# Designing a Nanobody against an Xre/MbcA/ParS-like Toxin-Binding Domain

The target is the antitoxin Xre/MbcA/ParS-like toxin-binding domain-containing protein from Pseudoalteromonas.

Target sequence: MSQEQDAWEKFLSLCQKGFISCTFSDELTEVCGGDANVASVVYYHNKDNALKWMRSKVPALKDKTPAFCARSDMPLLKTVLMSFPC

Starting nanobody (VHH), numbered sequentially along the chain: EVQLVESGGGLVQPGGSLRLSCAASGYTSSISAYGWYRQAPGKGREFVAAIYEEDVTFYADSVKGRFTISRDNSKNTVYLQMNSLRAEDTAVYYCAAVLYGLPGLAYWGQGTQVTVSS

A model of the two together, with the target as the first chain:
């Protein structure tokens, strides 16, 4: 596995622990294109604001929403989620 | 509010080492991640490294194997150990912090100059 894949898996393990506490996990997963792993990372960064973040324009996503990117450019969304968010 | 103060920059010869520190104060219990960015003259700010909970770390390809990010949570301080420095590493280095619940909002330090020159 590449170093990028190993880093993703390591970060994902951290996020999955916290996702157990998410009371809206089904809805967040759906907005993330059905990808619960991506949803757990979004939840880690945003907590209770995760759904709002998914629906807001994000400059690092070329002013697209994360929800749009989850459908149309998941690699860009994952890259931004792995980068330090600004 | 969170305040970040970098230190440890300076002039170093190629192949040398420096250790940067970033001390955080204020609402530090809400910090979800720390990062280091750098900005060379005439260029945009570039990601260098980040550290998350449980010391999960990420690095830009250009620094992998040479730089190490670490943290001391008891002191609310993050470090960047920079080894095998090259001229292209010359930049102002900025510490950044992101808080839980506010991923689109980063707090930034003032920056510390690193110059790699013979």
């Amino acid at each position: 596995m590449s170093q990028e894949q190993d880093a993703w898996e390591k970060f994902l393990s951290l996020c999955q622990k916290g996702f157990i506490s998410c009371t809206f996990s089904d809805e967040l997963t759906e907005v993330c294109g059905g990808d619960a792993n991506v949803a757990s990372v979004v939840y880690y960064h945003n907590k209770d604001n995760a759904l709002k973040w998914m629906r807001s324009k994000v400059p690092a996503l070329k002013d697209k929403t994360p929800a749009f990117c989850a459908r149309s450019d998941m690699p860009l969304l994952k890259t931004v989620l792995m980068s330090f968010p600004c | 509010e969170v305040q970040l103060v970098e230190s440890g920059g300076g002039l170093v010869q190629p192949g040398g080492s420096l250790r940067l520190s970033c001390a955080a104060s204020g609402y530090t219990s809400s910090i979800s991640a720390y990062g280091w960015y750098r900005q060379a003259p005439g260029k945009g700010r570039e990601f260098v490294a980040a550290i998350y909970e449980e010391d999960v770390t990420f690095y830009a390809d250009s620094v992998k194997g040479r730089f190490t990010i670490s943290r001391d949570n008891s002191k609310n301080t993050v470090y960047l150990q920079m080894n095998s420095l090259r001229a292209e590493d010359t930049a102002v280095y900025y510490c950044a912090a992101v808080l839980y619940g506010l991923p689109g909002l980063a707090y930034w330090g003032q920056g510390t100059q690193v110059t790699v020159s013979s």

Every structure and every effect described here was computed, with effects judged from a structure prediction model's view of the interface; nothing was measured.

## Across the three loops

The first mutant carried two replacements, Y52V in CDR2 and G101Q in CDR3. The model had not settled on a reliable placement for the parent sequence, so the old contacts of Y52 and G101 could not be stated. Introduced into this binder, the pair was a predicted setback for binding. V52 and Q101 had no dependable contacts either, so the structure offered no explanation and no way to divide the blame. The parent sequence stayed as it was.

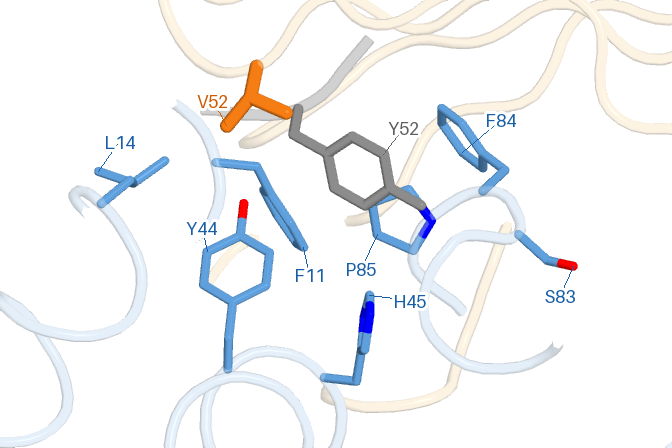
Y52V, with the old side chain in gray, the new one in orange and target residues including F11, Y44 and H45 in blue. The close-ups each come from a single predicted structure, whose polar contacts are dashed; the discussion ignores those that don't recur across predictions.

The next mutant combined A33F in CDR1 with Y100E in CDR3. One replacement enlarged a small side chain; the other exchanged an aromatic ring for a negative charge. The contacts of A33 and Y100 were still undefined. The A33F and Y100E variant probably bound about as strongly, by prediction. With no trustworthy pose afterwards, it was impossible to say whether both changes were harmless or whether one offset the other. Neither was kept.

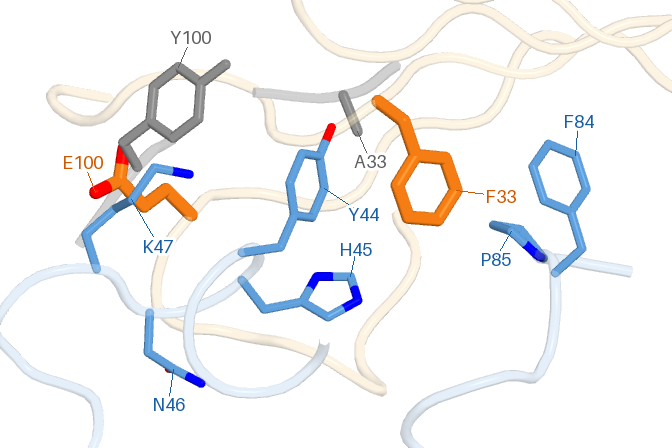
A33F and Y100E, shown with target residues Y44, H45, N46, K47, F84 and P85.

E53Y in CDR2 and G104L in CDR3 came next. The first removed a negative charge and added a ring; the second put a greasy side chain where there had been none. Again, the parent sequence gave no reliable contacts for either position. After E53Y and G104L, the binder was predicted to bind more loosely. The contacts remained undefined, so the cause stayed open, and E53 and G104 were retained.

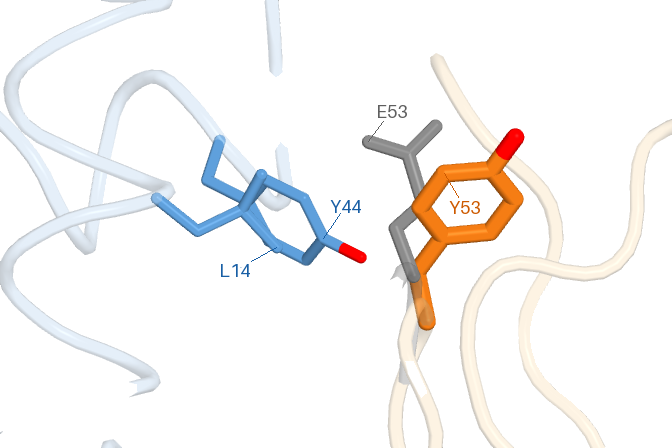
E53Y, shown with target residues L14 and Y44.

The following mutant paired S32Y in CDR1 with P103W in CDR3, placing two large aromatic side chains in different loops. Neither S32 nor P103 had a contact that could be trusted. Introduced into this binder, the pair was a predicted improvement for binding, and the model now proposed a confident pose. Y32 lay against the target's Y44 and H45 and hydrogen-bonded to H45. W103 covered H45, W53, V80, L81 and P85. The broad aromatic surfaces probably helped to fix the placement, although the two contributions could not be separated. Both replacements entered the parent sequence.

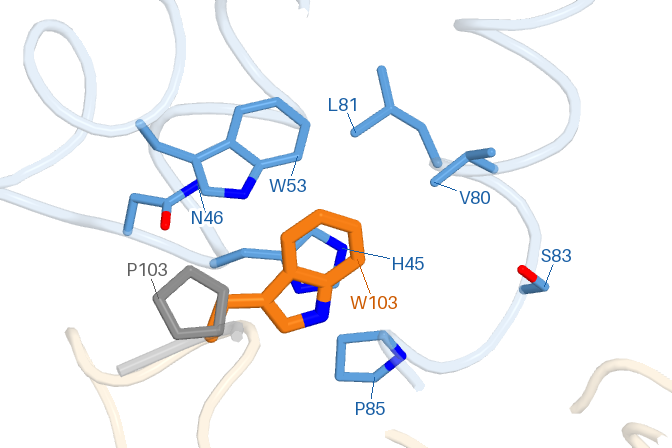
P103W, shown with target residues including H45, W53, V80, L81 and P85.

## The CDR3 backbone and the face of CDR2

G101P tested a CDR3 position that worked through its backbone. In the parent sequence, G101 shared a backbone-to-backbone hydrogen bond with the target's H45, and its backbone formed another to N49. The G101P variant probably bound less strongly, by prediction. P101 only grazed H45, N46 and N49, and the binder's A50 lost its contact with F84. Proline is bulkier and stiffer than glycine, which may have kept the chain from making those hydrogen bonds. G101 was kept.

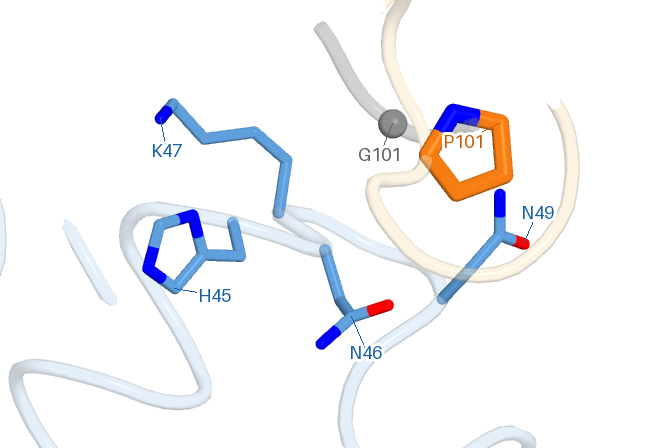
G101P, shown with target residues H45, N46, K47 and N49.

Y52V returned, now joined by F58Y, also in CDR2. This time the old contacts were visible. Y52 rested on the target's F11, Y44 and H45, and its side chain hydrogen-bonded to the backbone of S83. F58 sat against A7 and F11. After Y52V and F58Y, the binder was predicted to bind far more loosely, and the confident pose disappeared. Valine has neither the ring nor the hydroxyl of tyrosine, while tyrosine brings a polar group to the greasy spot held by F58. Either change could have contributed. Both original residues remained.

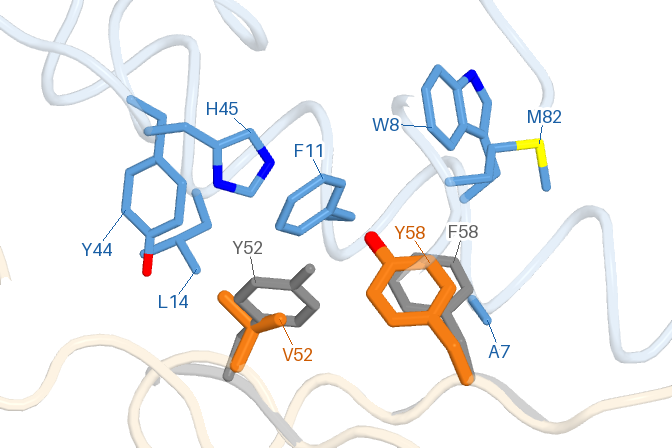
Y52V and F58Y, with the variant laid onto the earlier design's pose and target residues including A7, F11, Y44 and H45 drawn.

## CDR3 from base to tip

A96L enlarged a small side chain near the start of CDR3. A96 had touched only the target's F84. Introduced into this binder, A96L was a predicted improvement for binding. L96 contacted both F84 and C86, and the backbone of W103 gained a hydrogen bond to N46. There were costs: Y37 and W108 lost contact with C86, and V98 with P85. The larger nonpolar surface of leucine probably outweighed them. L96 joined the parent sequence.

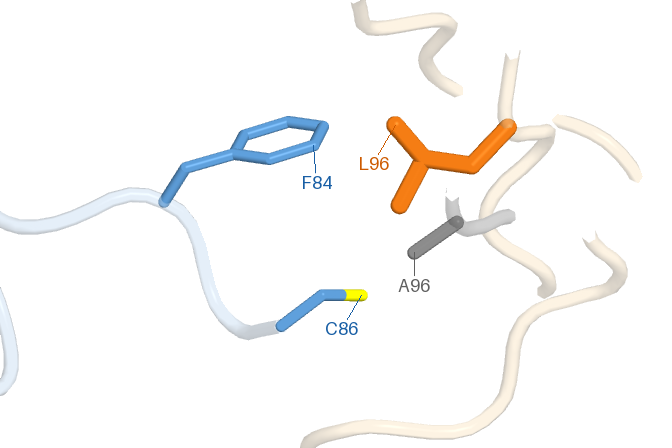
A96L, shown with target residues F84 and C86.

L102W replaced a greasy side chain with a larger, aromatic one. L102 had made only slight contact with the target's H45, N46 and N49. The L102W variant probably bound more strongly, by prediction. W102 spread over N49, K52, W53 and S56, and Y37 regained C86, while W103 gave up L81. The likely gain was size: tryptophan could cover target surface that leucine had left largely exposed. W102 was carried forward.

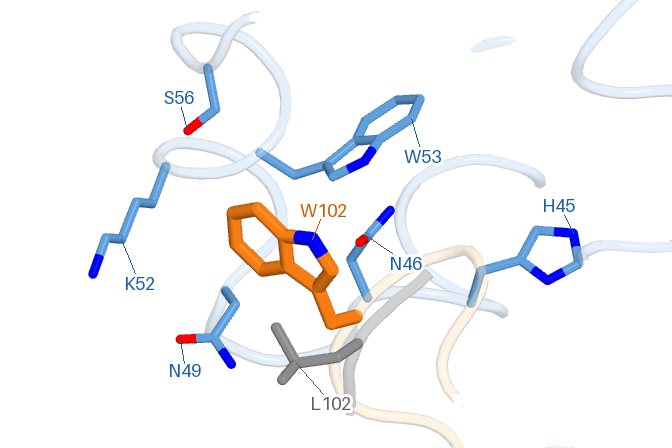
L102W, shown with target residues H45, N46, N49, K52, W53 and S56.

V98N put a polar amide in place of a nonpolar side chain that rested on the target's F84. After V98N, the binder was predicted to bind far more loosely. Yet N98 still touched F84, and V56 even gained contact with L14, so the contact list did not account for so large a drop. One plausible reason is that a polar amide suits the ring of F84 less well than valine does. V98 stayed.

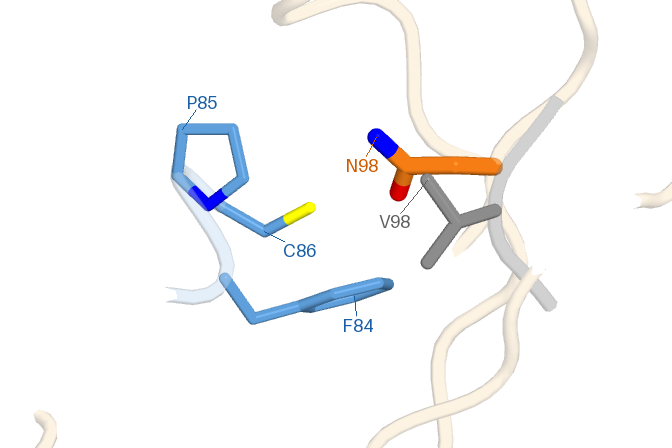
V98N, shown with target residues F84, P85 and C86.

## CDR1 beside F84 and the outer edge of CDR2

Y34D placed a negative charge in CDR1, where Y34 had brushed lightly against the target's F84. Introduced into this binder, Y34D was a predicted setback for binding. D34 made the same faint contact, so the contacts explained little. A charged group near a nonpolar ring may simply have been a poor match. Y34 was kept.

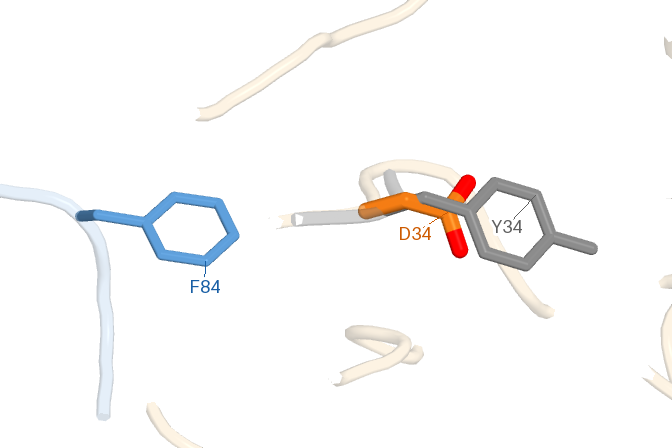
Y34D, shown with target residue F84.

The next mutant joined V56I in CDR2 to Y100R in CDR3. V56 had rested on the target's K10 and F11, and Y100 on K47. The V56I and Y100R variant probably bound more strongly, by prediction. I56 kept its contacts and added L14. R100 touched Y44 and K47, and its side chain hydrogen-bonded to the backbone of Y44, although its positive charge lay close to that of K47. E53 lost its contact with L14. Isoleucine's extra bulk and arginine's new hydrogen bond may each have helped, but their shares were not isolated. Both were carried forward.

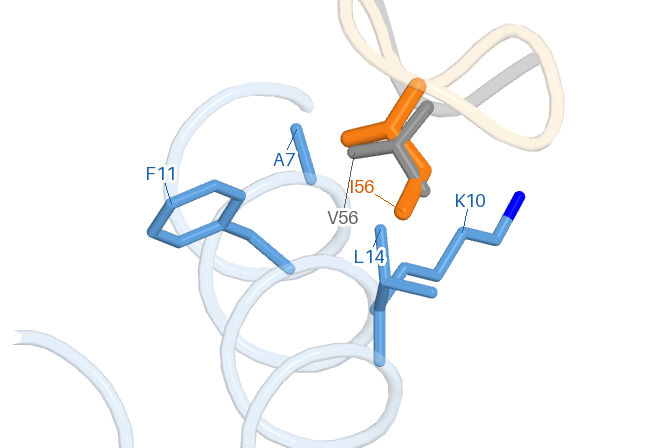
V56I, shown with target residues A7, K10, F11 and L14.

Y34W revisited the CDR1 position beside F84, exchanging one aromatic side chain for a larger one. Y34 still made only faint contact there. After Y34W, the binder was predicted to bind about as before. W34 touched F84 just as lightly, so its extra size seems to have found little more to cover. The parent sequence kept Y34.

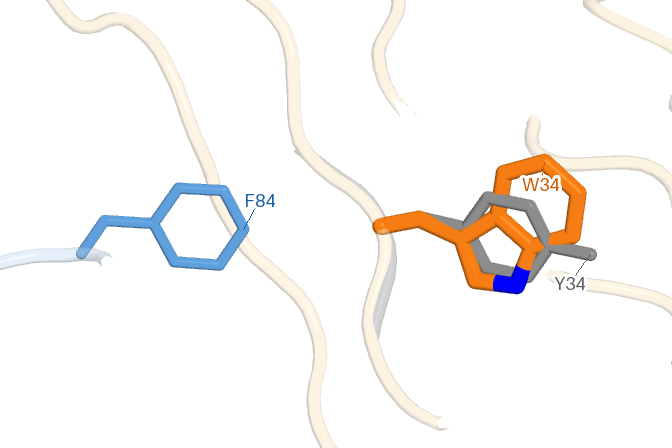
Y34W, shown with target residue F84.

I56Y in CDR2 was combined with G104D in CDR3. I56 had been in contact with the target's K10, F11 and L14, while G104 had only skimmed P85 and C86. Introduced into this binder, the pair was a large predicted setback for binding, and no reliable pose remained. Tyrosine may have been too bulky or too polar for the site of I56, and aspartate brought a charge close to nonpolar P85. The effects could not be separated. I56 and G104 were retained.

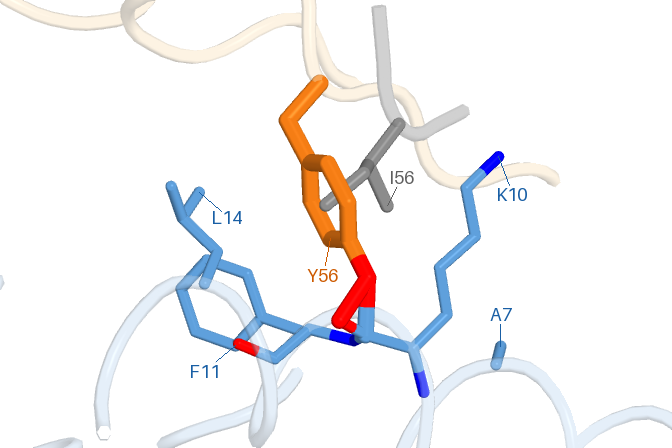
I56Y, shown with target residues A7, K10, F11 and L14.

## The centre of CDR3

G101S and W103V altered two neighboring parts of the CDR3 contact. G101 supplied the backbone hydrogen bonds to the target's H45 and N49. W103 covered H45, W53, V58, A60, V80 and P85, and its backbone hydrogen-bonded to N46. The G101S and W103V variant probably bound much less strongly, by prediction. S101 merely grazed N49, and V103 made weak contact with N46, N49 and W53. All three backbone hydrogen bonds were gone. Y52 gained H45, but Y37, R100 and W102 lost contacts with C86, Y44 and W53, respectively. Valine is far smaller than tryptophan, which probably explains part of the loss. G101 and W103 stayed.

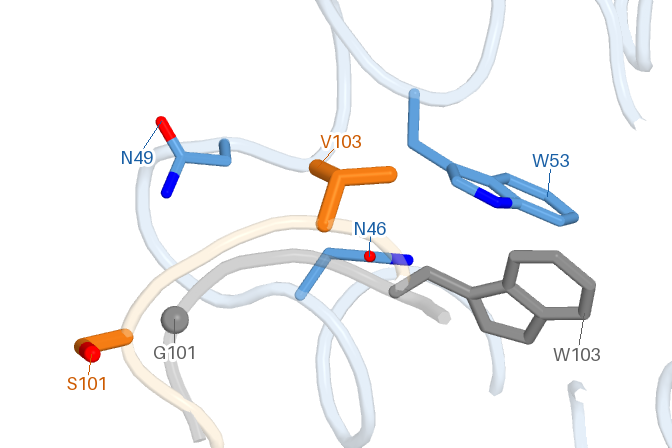
G101S and W103V, with the old binder laid onto the new pose and target residues N46, N49 and W53 drawn.

## CDR1 against Y44 and H45

Y32I and G35V both changed CDR1. Y32 had rested on the target's Y44 and H45 and hydrogen-bonded to H45; G35 had barely met F84. After Y32I and G35V, the binder was predicted to bind far more loosely. I32 still contacted Y44 and H45, but without the hydrogen bond. V35 reached P85, and W103 gained L81, while A33 and L96 lost F84 and R100 lost its contact with the side chain of Y44. Isoleucine cannot replace tyrosine's hydrogen bond, though G35V may also have done harm. Neither change was kept.

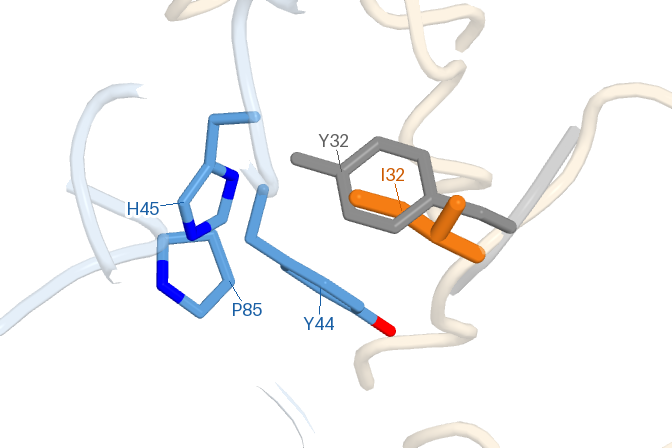
Y32I, shown with target residues Y44, H45 and P85.

Y32N changed position 32 alone, replacing the same tyrosine contacts with a small polar side chain. Introduced into this binder, Y32N was a large predicted setback for binding. N32 touched Y44 but lost both its contact and its hydrogen bond with H45. R100 lost its interactions with Y44, and W102 lost N49. Asparagine is polar but lacks tyrosine's ring and reach, a likely reason for the loss. Y32 was retained.

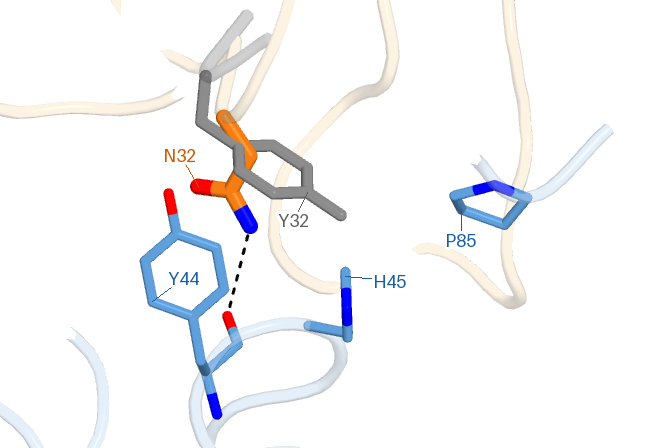
Y32N, shown with target residues Y44, H45 and P85.

The best design overall was therefore the parent sequence carrying S32Y, V56I, A96L, Y100R, L102W and P103W. It was predicted to bind far better than the starting nanobody.

Final sequence: EVQLVESGGGLVQPGGSLRLSCAASGYTSSIYAYGWYRQAPGKGREFVAAIYEEDITFYADSVKGRFTISRDNSKNTVYLQMNSLRAEDTAVYYCLAVLRGWWGLAYWGQGTQVTVSS

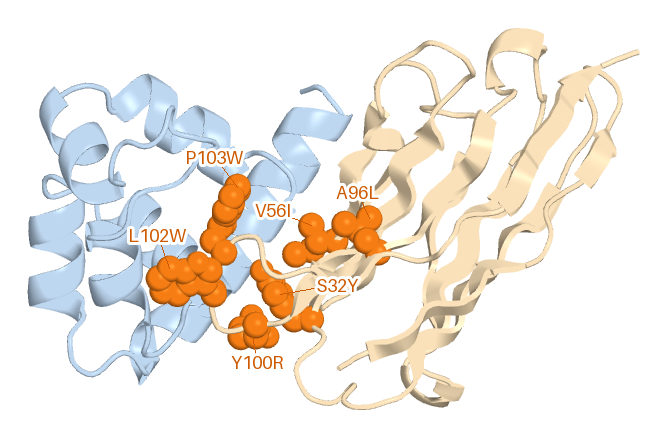
The whole final complex, with the target in pale blue, the binder in pale orange and the side chains that differ from the start as orange spheres.

## What this target wants from a binder

The predictions favor a mostly aromatic and nonpolar binder surface, supported by a few well-placed hydrogen bonds. At position 32, they favor tyrosine, which offers both a ring and a hydrogen bond to the target's H45; asparagine alone was costly, and isoleucine fared badly alongside G35V. At 102 and 103, tryptophan covers the region around W53. The case for W102 is direct, while W103 was always tested with a partner.

Near F84 and C86, leucine suits position 96 and valine suits 98. Position 34 tolerates tyrosine or tryptophan, but not aspartate. In CDR2, Y52 and F58 appear worth keeping beside F11, and isoleucine at 56 fits K10, F11 and L14; the evidence for all three comes from paired changes. Arginine at 100 is promising on the same terms, despite its closeness to K47.

Glycine at 101 should be left alone: proline was unfavorable by itself, and glutamine and serine appeared only in weaker pairs. Glycine at 104 also looks safest, since leucine and aspartate both accompanied losses. The main things to avoid are polar or charged side chains against F84, small replacements for the large aromatics, and changes that disturb the CDR3 backbone.